Client: The target is a DUF6455 domain-containing protein from Pseudooceanicola: MPKLGHIHTHLNLVRRMGQATGVDLSEAMQAGQVTSPEWAEMVTNCRGCACADSCRGWLDQQSLAGRTDRAPDYCENTATFARLARVAAE

The starting antibody Fv is: VH: EVQLVESGGGLVQPGGSLRLSCAASGFTDSLKYANWVRQAPGKGLEWVGQIFKRTYRTTTHYAESVKGRFTISRDDSKNSLYLQMNSLKTEDTAVYYCARVDSGQLSVDYWGQGTTVTVSS VL: DIVMTQTPLSLSVTPGQPASISCKSSQSLVYDEFFLYFNWVLQKPGQSPQRLIYEISNRASGVPDRFSGSGSGTDFTLKISRVEAEDVGVYYCMQILDDLTFGQGTKLEIK

A model of the two together, with the target as the first chain:
């Protein structure tokens, strides 16, 4: 069992969490709102989370909303998503 | 200047215990993602274990050779990392380094100077 | 577990000549242009390890431009275009995808 979660799984979870909280991560990176080091750190935060199943379940429930709410409290990237959502609304 | 400083090494008999410390200075952040790495005399680098502190959970992982005997912990107030070593064996004789991970650059950006542990009768 | 295999294990180089060190990993360390989990680490005689190259090709601060890293997937190379006396030491490849795993090291000596 790897010490960190599988990279492809968590890449997908981070992208889905962005979508659920109103953040398009591809657009944010193109606009310079997320740098390459910040992106790598977000994925590492997610890979270190033991809550992947809970995260996936929450995202499944949010799939139609496109959302206004914050990421779940257990998400290590919650503050980052909140910041990016505010910048995207500008 | 940014520094990592290990301490607590020494001579110990097999079966004994020893606690290593790694103090960080000059960093704005705590040691959130860090590793212990050791080097036996005349040998290469060997990973011992890691600690990853997150907002709601801290995890540790260990090499099979030390699992169950070594414990990594941290003290946020002192910006310090610890390695508790129990049931020491002669094979544990090495210089022990703490190594900080920079998750943005996917690398170890700082190494300490090391502290020497000698396990012998 | 990820196995890192370094070749050669020892190099003896005339000053001013190039050197090349190879490393192979047992699984991919490249997961697009942003997720490059391969590093080179240098340990000079009597010193602790230091970061040399990160993310395959990026030189750490203070590393001269005669050092270059390249590679993809599972095959990686460190090149020194003109070896100098200060370059002596042991060079380790290192993966950081999961834990830290090191190659056996390549000892570089001056002829």
């Amino acid at each position: 069992m790897p010490k960190l979660g599988h990279i492809h799984t968590h890449l997908n979870l981070v992208r889905r969490m962005g979508q659920a909280t109103g953040v398009d991560l591809s657009e944010a990176m193109q606009a310079g709102q997320v740098t390459s080091p910040e992106w790598a750190e977000m994925v590492t935060n997610c890979r270190g989370c033991a809550c992947a199943d809970s995260c996936r379940g929450w995202l499944d429930q949010q799939s139609l909303a496109g959302r206004t709410d914050r990421a779940p409290d257990y998400c290590e990237n919650t503050a980052t998503f909140a910041r990016l959502a505010r910048v995207a609304a500008e | 200047e940014v520094q990592l400083v290990e301490s607590g090494g020494g001579l110990v008999q097999p079966g004994g215990s020893l606690r290593l410390s790694c103090a960080a200075s000059g960093f704005t952040d705590s040691l959130k993602y860090a590793n212990w790495v050791r080097q036996a005399p005349g040998k290469g680098l060997e990973w011992v274990g890691q600690i990853f502190k997150r907002t709601y959970r801290t995890t540790t992982h260990y090499a099979e050779s030390v699992k169950g005997r070594f414990t990594i912990s941290r003290d946020d107030s002192k910006n310090s990392l610890y390695l508790q070593m129990n049931s020491l064996k002669t094979e544990d004789t090495a210089v022990y380094y703490c190594a900080r991970v920079d998750s943005g650059q996917l690398s170890v950006d700082y190494w300490g100077q090391g502290t020497t542990v000698t396990v012998s009768s | 577990d990820i196995v890192m295999t370094q070749t050669p294990l020892s190099l003896s180089v005339t000053p001013g000549q190039p050197a090349s060190i190879s490393c192979k990993s047992s699984q991919s360390l490249v997961y697009d242009e942003f997720f490059l989990y391969f590093n080179w680490v240098l340990q000079k005689p009597g010193q602790s390890p230091q970061r040399l190259i990160y993310e395959i090709s990026n030189r750490a601060s203070g590393v001269p431009d005669r050092f270059s890293g390249s590679g993809s997937g599972t095959d990686f190379t460190l090149k020194i275009s003109r070896v100098e006396a200060e370059d002596v030491g042991v060079y380790y490849c290192m993966q950081i995808l999961d834990d830290l795993t090191f190659g056996q090291g390549t000892k570089l000596e001056i002829k």

Consultant: All structures and binding changes here are computed predictions, not measurements.

Client: The first trial is L:Y31→R/L:F35→M, with each chain numbered sequentially, H: and L: marking heavy and light, and target residues unprefixed. L:Y31 rests against the target's I7 and H8, and L:F35 against I7, L11, W39, A40 and V43. Does this variant retain less predicted affinity than the start?

Consultant: Yes, far less, so the start remains our reference, the best design so far. No reliable bound arrangement emerges. These CDR-L1 rings probably suit the largely nonpolar helical surface, but neither mutation is isolated here.

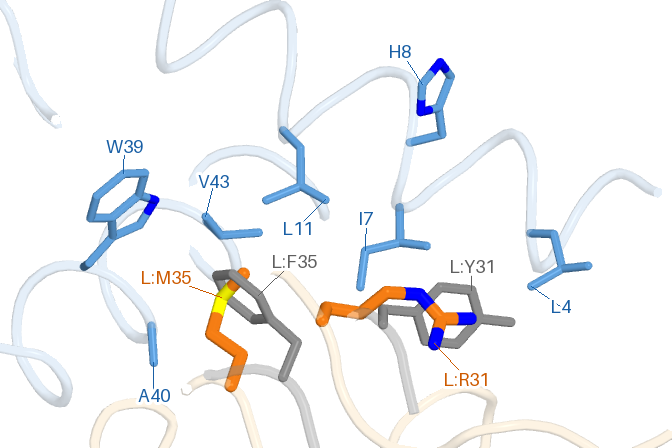
L:Y31→R/L:F35→M near target I7, H8, L11 and W39, with old side chains gray, new ones orange and target residues blue. Only one of the repeated predictions is pictured each time, with dashes for its possible hydrogen bonds; some don't hold up in repeat predictions, and the text doesn't count them.

Client: Next is L:Y31→R/L:Y37→S. L:Y31 meets I7 and H8, while L:Y37, also in CDR-L1, grazes I7 and R47. Does the modelled hold change?

Consultant: Yes, it weakens sharply, and the binder cannot be placed with confidence. Arginine may be a poor substitute for a ring against I7, though serine could contribute too.

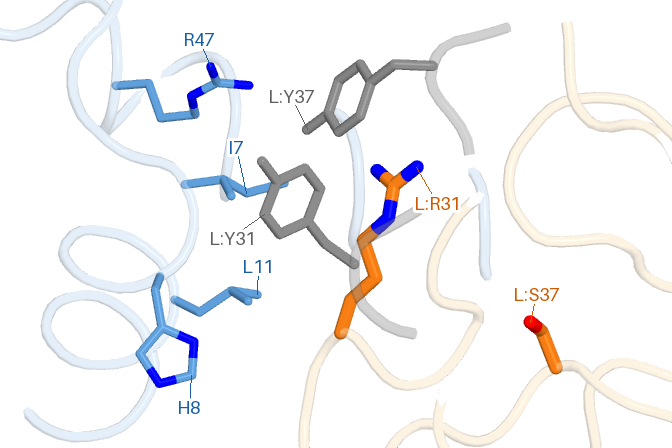
L:Y31→R/L:Y37→S with target I7, H8, L11 and R47.

Client: L:F35→R/L:D98→L replaces the ring beside L11 and W39 and a CDR-L3 aspartate touching K3. Does it reduce predicted binding?

Consultant: Yes, greatly, leaving no dependable complex. Burying a charge in that hydrophobic patch is probably costly, but its effect cannot be separated from the aspartate's loss.

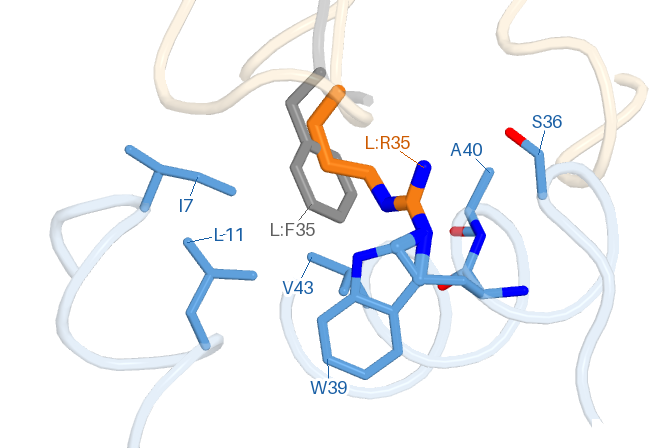
L:F35→R with target I7, L11, W39, A40 and V43.

Client: L:Y31→L alone changes the side chain against I7 and H8. Is the expected affinity lower than the reference's?

Consultant: Yes, much lower, and the new contacts are uncertain. Hydrophobicity alone apparently falls short here; tyrosine's flat ring, reach or hydroxyl may be needed.

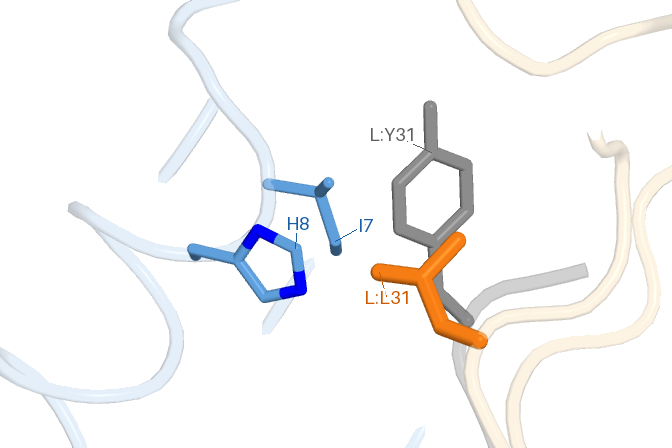
L:Y31→L with target I7 and H8.

Client: H:G104 in CDR-H3 lies just within reach of P37, A40 and E41. With H:G104→N, does the binder hold on differently?

Consultant: Yes, it is predicted to lose much of its hold, with no convincing placement. Glycine probably lets the loop approach the helix closely, or bend in a way that asparagine disfavors.

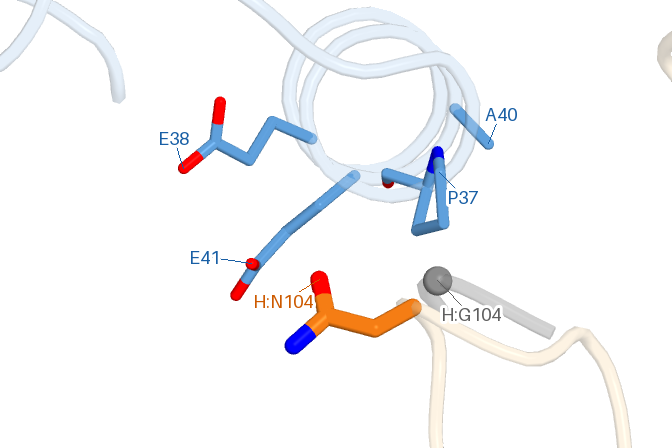
H:G104→N with target P37, E38, A40 and E41.

Client: Does L:Y37→R, replacing the tyrosine that skims I7 and R47, reduce the modelled hold?

Consultant: Yes, although less severely than the preceding mutations. Its bound geometry is unresolved, but a positive charge near R47 and the nonpolar I7 is plausibly unwelcome.

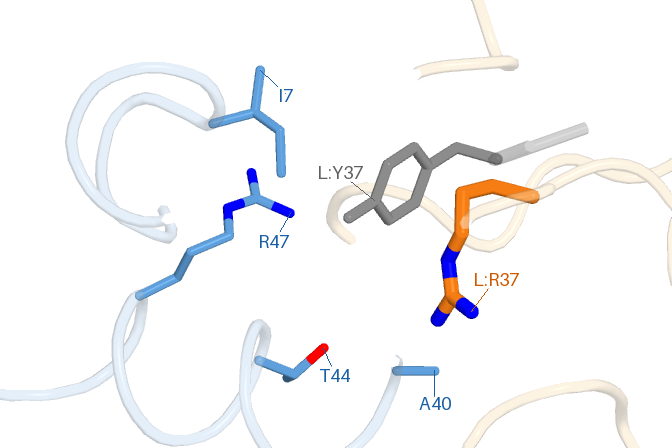
L:Y37→R with target I7, A40, T44 and R47.

Client: H:L106 in CDR-H3 sits against A40. Does H:L106→Y retain less predicted affinity?

Consultant: Yes, far less, without a trustworthy docked structure. The target's small alanine allows a close approach, and tyrosine may be too bulky for the space leucine fills.

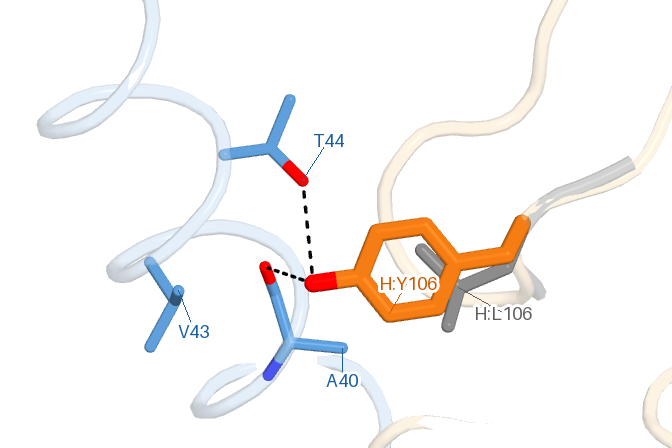
H:L106→Y with target A40, V43 and T44.

Client: H:G104→N/H:L106→Y changes both of those residues facing A40. Does the pair bind differently from the reference?

Consultant: Yes, computed binding is far weaker, and the placement again uncertain. Neither mutation rescues the other, consistent with little spare room along this helix.

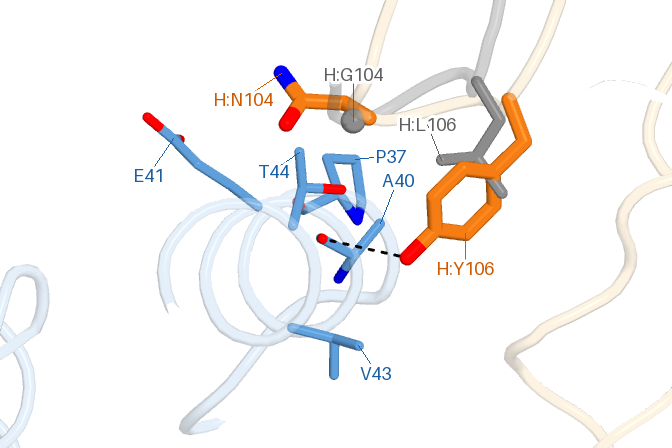
H:G104→N/H:L106→Y with target P37, A40, E41 and T44.

Client: In H:Y33→M/H:T55→K, the old CDR-H1 tyrosine touches T44, and the CDR-H2 threonine hydrogen-bonds to E76 through both backbone and side chain. Does this reduce the hold?

Consultant: No, the predicted hold becomes firmer, making this the reference. H:M33 touches L4 as well as T44. H:K55 keeps the backbone bond to E76 and hydrogen-bonds to the backbones of D73 and C75. Elsewhere, H:K32 bonds to N45, L:D32 forms a salt bridge with R15, and L:Y37 settles against I7, while L:F35 leaves I7 and some packing on K3 disappears. Flexible methionine and lysine's reach toward backbone carbonyls could both help; neither earns the credit alone.

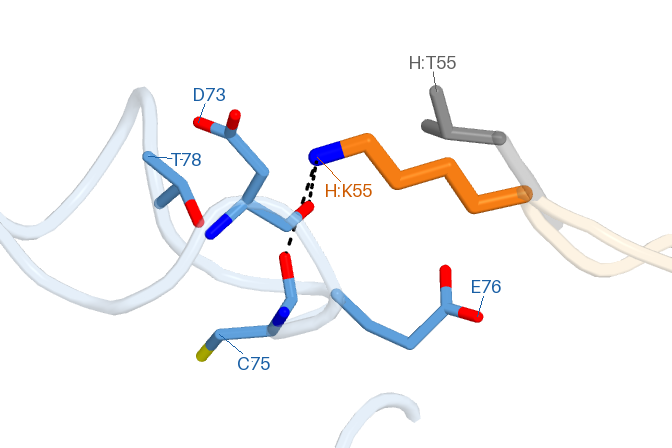
H:T55→K with target D73, C75, E76 and T78.

Client: Neighbouring H:Y56 hydrogen-bonds to the backbone of D73. Does H:Y56→D retain less affinity than the new reference?

Consultant: No, it is predicted to have more, and becomes the reference. The hydrogen bond goes, and the aspartate sits near the similarly charged E76, so the contacts do not explain the gain.

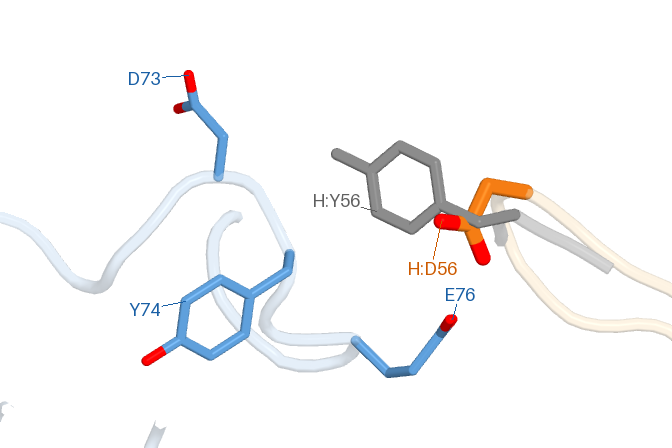
H:Y56→D with target D73, Y74 and E76.

Client: L:Y37→F/L:L97→F alters two residues touching I7; L:L97, in CDR-L3, also bonds to R47 through its backbone. Does the modelled hold change?

Consultant: Yes, it drops steeply. L:F37 still meets I7, whereas L:F97 keeps only the R47 bond. Contacts between H:L106 and A40, L:Y31 and H8, and L:D32 and R15 vanish, despite new packing elsewhere on S36, I7 and K3. The larger residue at L:97 may shift the interface, though the missing hydroxyl at L:37 could also matter.

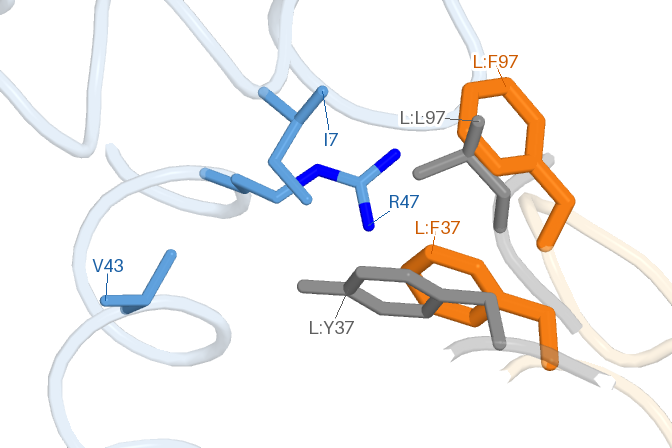
L:Y37→F/L:L97→F with target I7, V43 and R47.

Client: In the reference, H:M33 contacts L4 and T44, and L:D98 forms a salt bridge with R47. Does H:M33→S/L:D98→I reduce expected binding?

Consultant: Yes, by a wide margin, and no credible complex results. Serine is probably too short to replace methionine's packing, and isoleucine cannot pair with a charge. Either could be responsible.

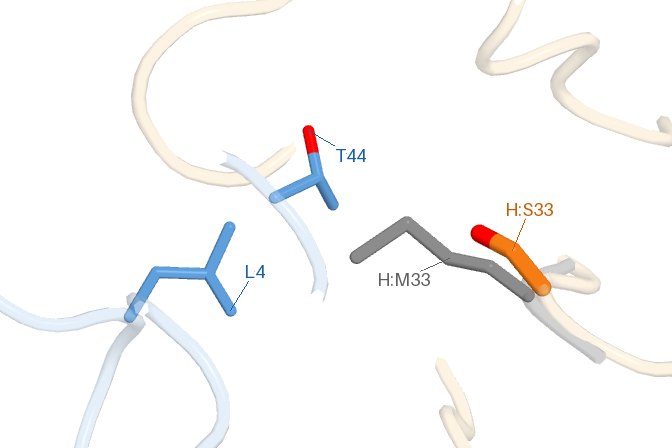
H:M33→S, laid onto the earlier design's pose, with target L4 and T44.

Client: L:L97→I changes only the leucine touching I7 and bonding to R47. Does it retain less predicted affinity?

Consultant: Yes, it retains less. The backbone bond survives, but its I7 contact goes, as do the salt bridges from L:D32 to R15 and H:R54 to E76; H:K55 gains contact with C75. Isoleucine branches nearer the backbone, suggesting that shape matters beside I7.

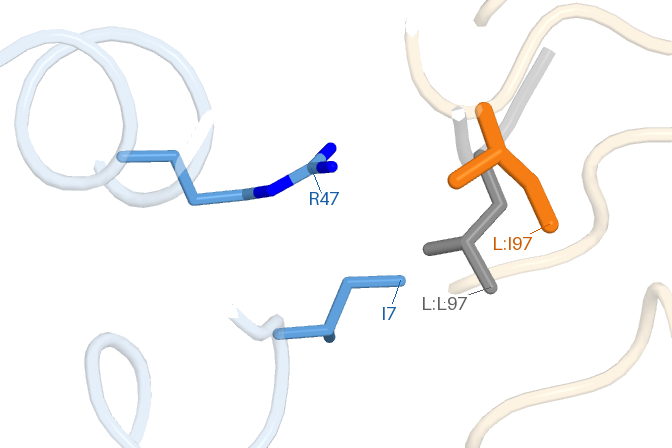
L:L97→I with target I7 and R47.

Client: H:R54 in CDR-H2 lies against G48 and C49, bonds to the G48 backbone and pairs with E76. If we swap in H:R54→S, does the hold differ?

Consultant: Yes, the binder is predicted to hold on better, and this becomes the reference. Serine only brushes G48 and E76, so the contacts offer no explanation. Confining a long arginine might cost more than its bonds return.

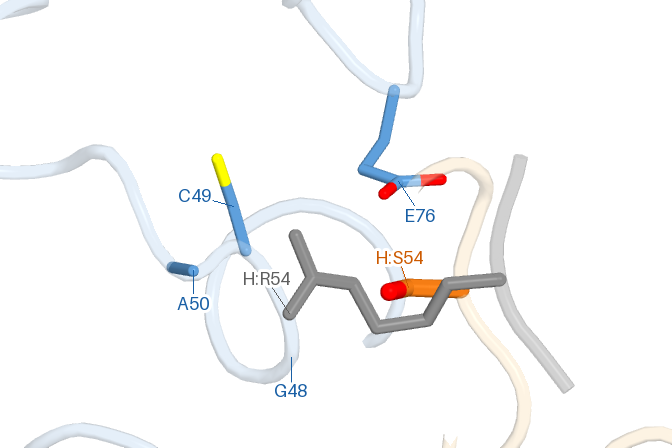
H:R54→S with target G48, C49, A50 and E76.

Client: H:D56 now makes only glancing contact with C51 and E76. Does restoring tyrosine with H:D56→Y reduce the hold?

Consultant: No, the computed hold is about the same, so the reference keeps aspartate. Tyrosine bonds to the D73 backbone and leans on Y74, and H:S54 gains a hydrogen bond to E76. These extra contacts bring no clear benefit, and aspartate's earlier advantage may depend on the residue at H:54.

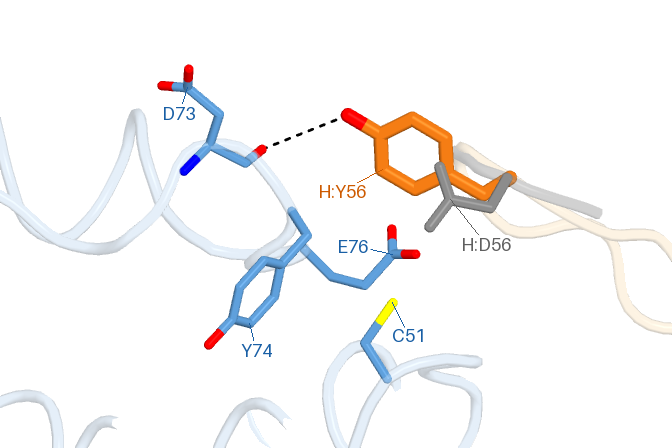
H:D56→Y with target C51, D73, Y74 and E76.

Client: L:L97→D puts an acid in place of the leucine contacting I7 and R47. Does it retain less predicted affinity?

Consultant: Yes, far less. Aspartate forms a salt bridge with R47 but loses the backbone bond and the I7 packing. Elsewhere, H:K32 pairs with E76, L:F34 meets S36 and L:F35 meets I7. These gains apparently cannot replace leucine's fit against I7, which every substitute tried at L:97 loses.

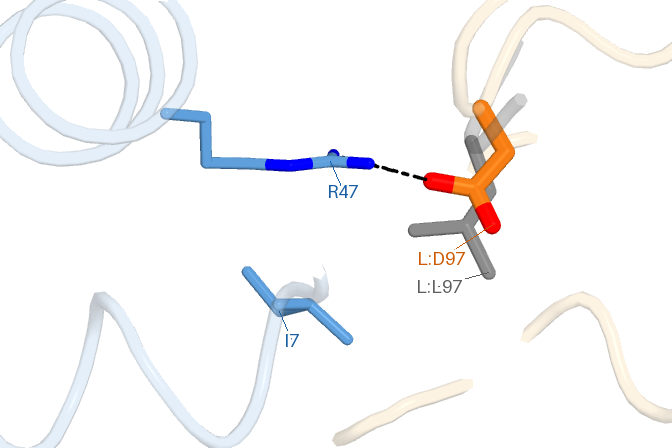
L:L97→D with target I7 and R47.

Client: Which design ranks best overall?

Consultant: The one carrying H:Y33→M/H:R54→S/H:T55→K/H:Y56→D, which has a confidently modelled interface and far better predicted binding than the start. Its sequence is: VH: EVQLVESGGGLVQPGGSLRLSCAASGFTDSLKMANWVRQAPGKGLEWVGQIFKSKDRTTTHYAESVKGRFTISRDDSKNSLYLQMNSLKTEDTAVYYCARVDSGQLSVDYWGQGTTVTVSS VL: DIVMTQTPLSLSVTPGQPASISCKSSQSLVYDEFFLYFNWVLQKPGQSPQRLIYEISNRASGVPDRFSGSGSGTDFTLKISRVEAEDVGVYYCMQILDDLTFGQGTKLEIK

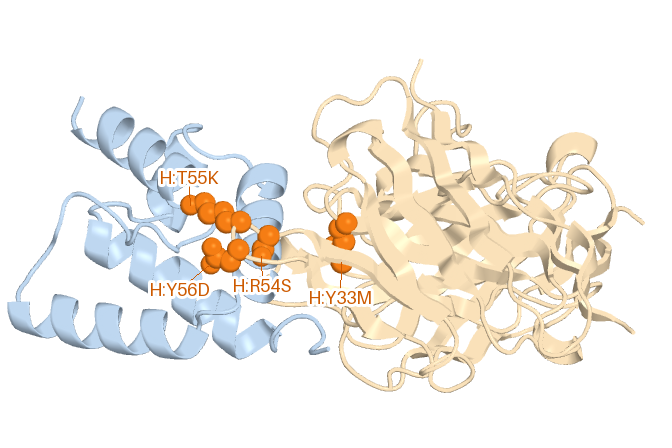
The whole final complex, with the target pale blue, the binder pale orange and side chains that differ from the start as orange spheres.

Client: What does this target want from a binder?

Consultant: The predictions favor well-fitted nonpolar packing on its helices: aromatic L:Y31 against I7 and H8, and leucine at L:97 against I7, with a backbone bond to R47. They also support keeping L:Y37 beside I7 and L:F35 across L11, W39, A40 and V43, although the evidence for L:F35 comes only from paired mutations. Near A40, they favor glycine at H:104 and leucine at H:106.

Among polar contacts, the favored design has H:K55 reaching the backbones of D73 and C75, H:K32 bonding to N45 and L:D32 pairing with R15. Methionine at H:33 is supported only together with H:K55. A small serine is preferred to arginine at H:54, and alongside it H:56 accepts aspartate or tyrosine.

The predictions argue against arginine in place of the tested CDR-L1 rings, extra bulk facing A40, and trading leucine's fit on I7 for a salt bridge.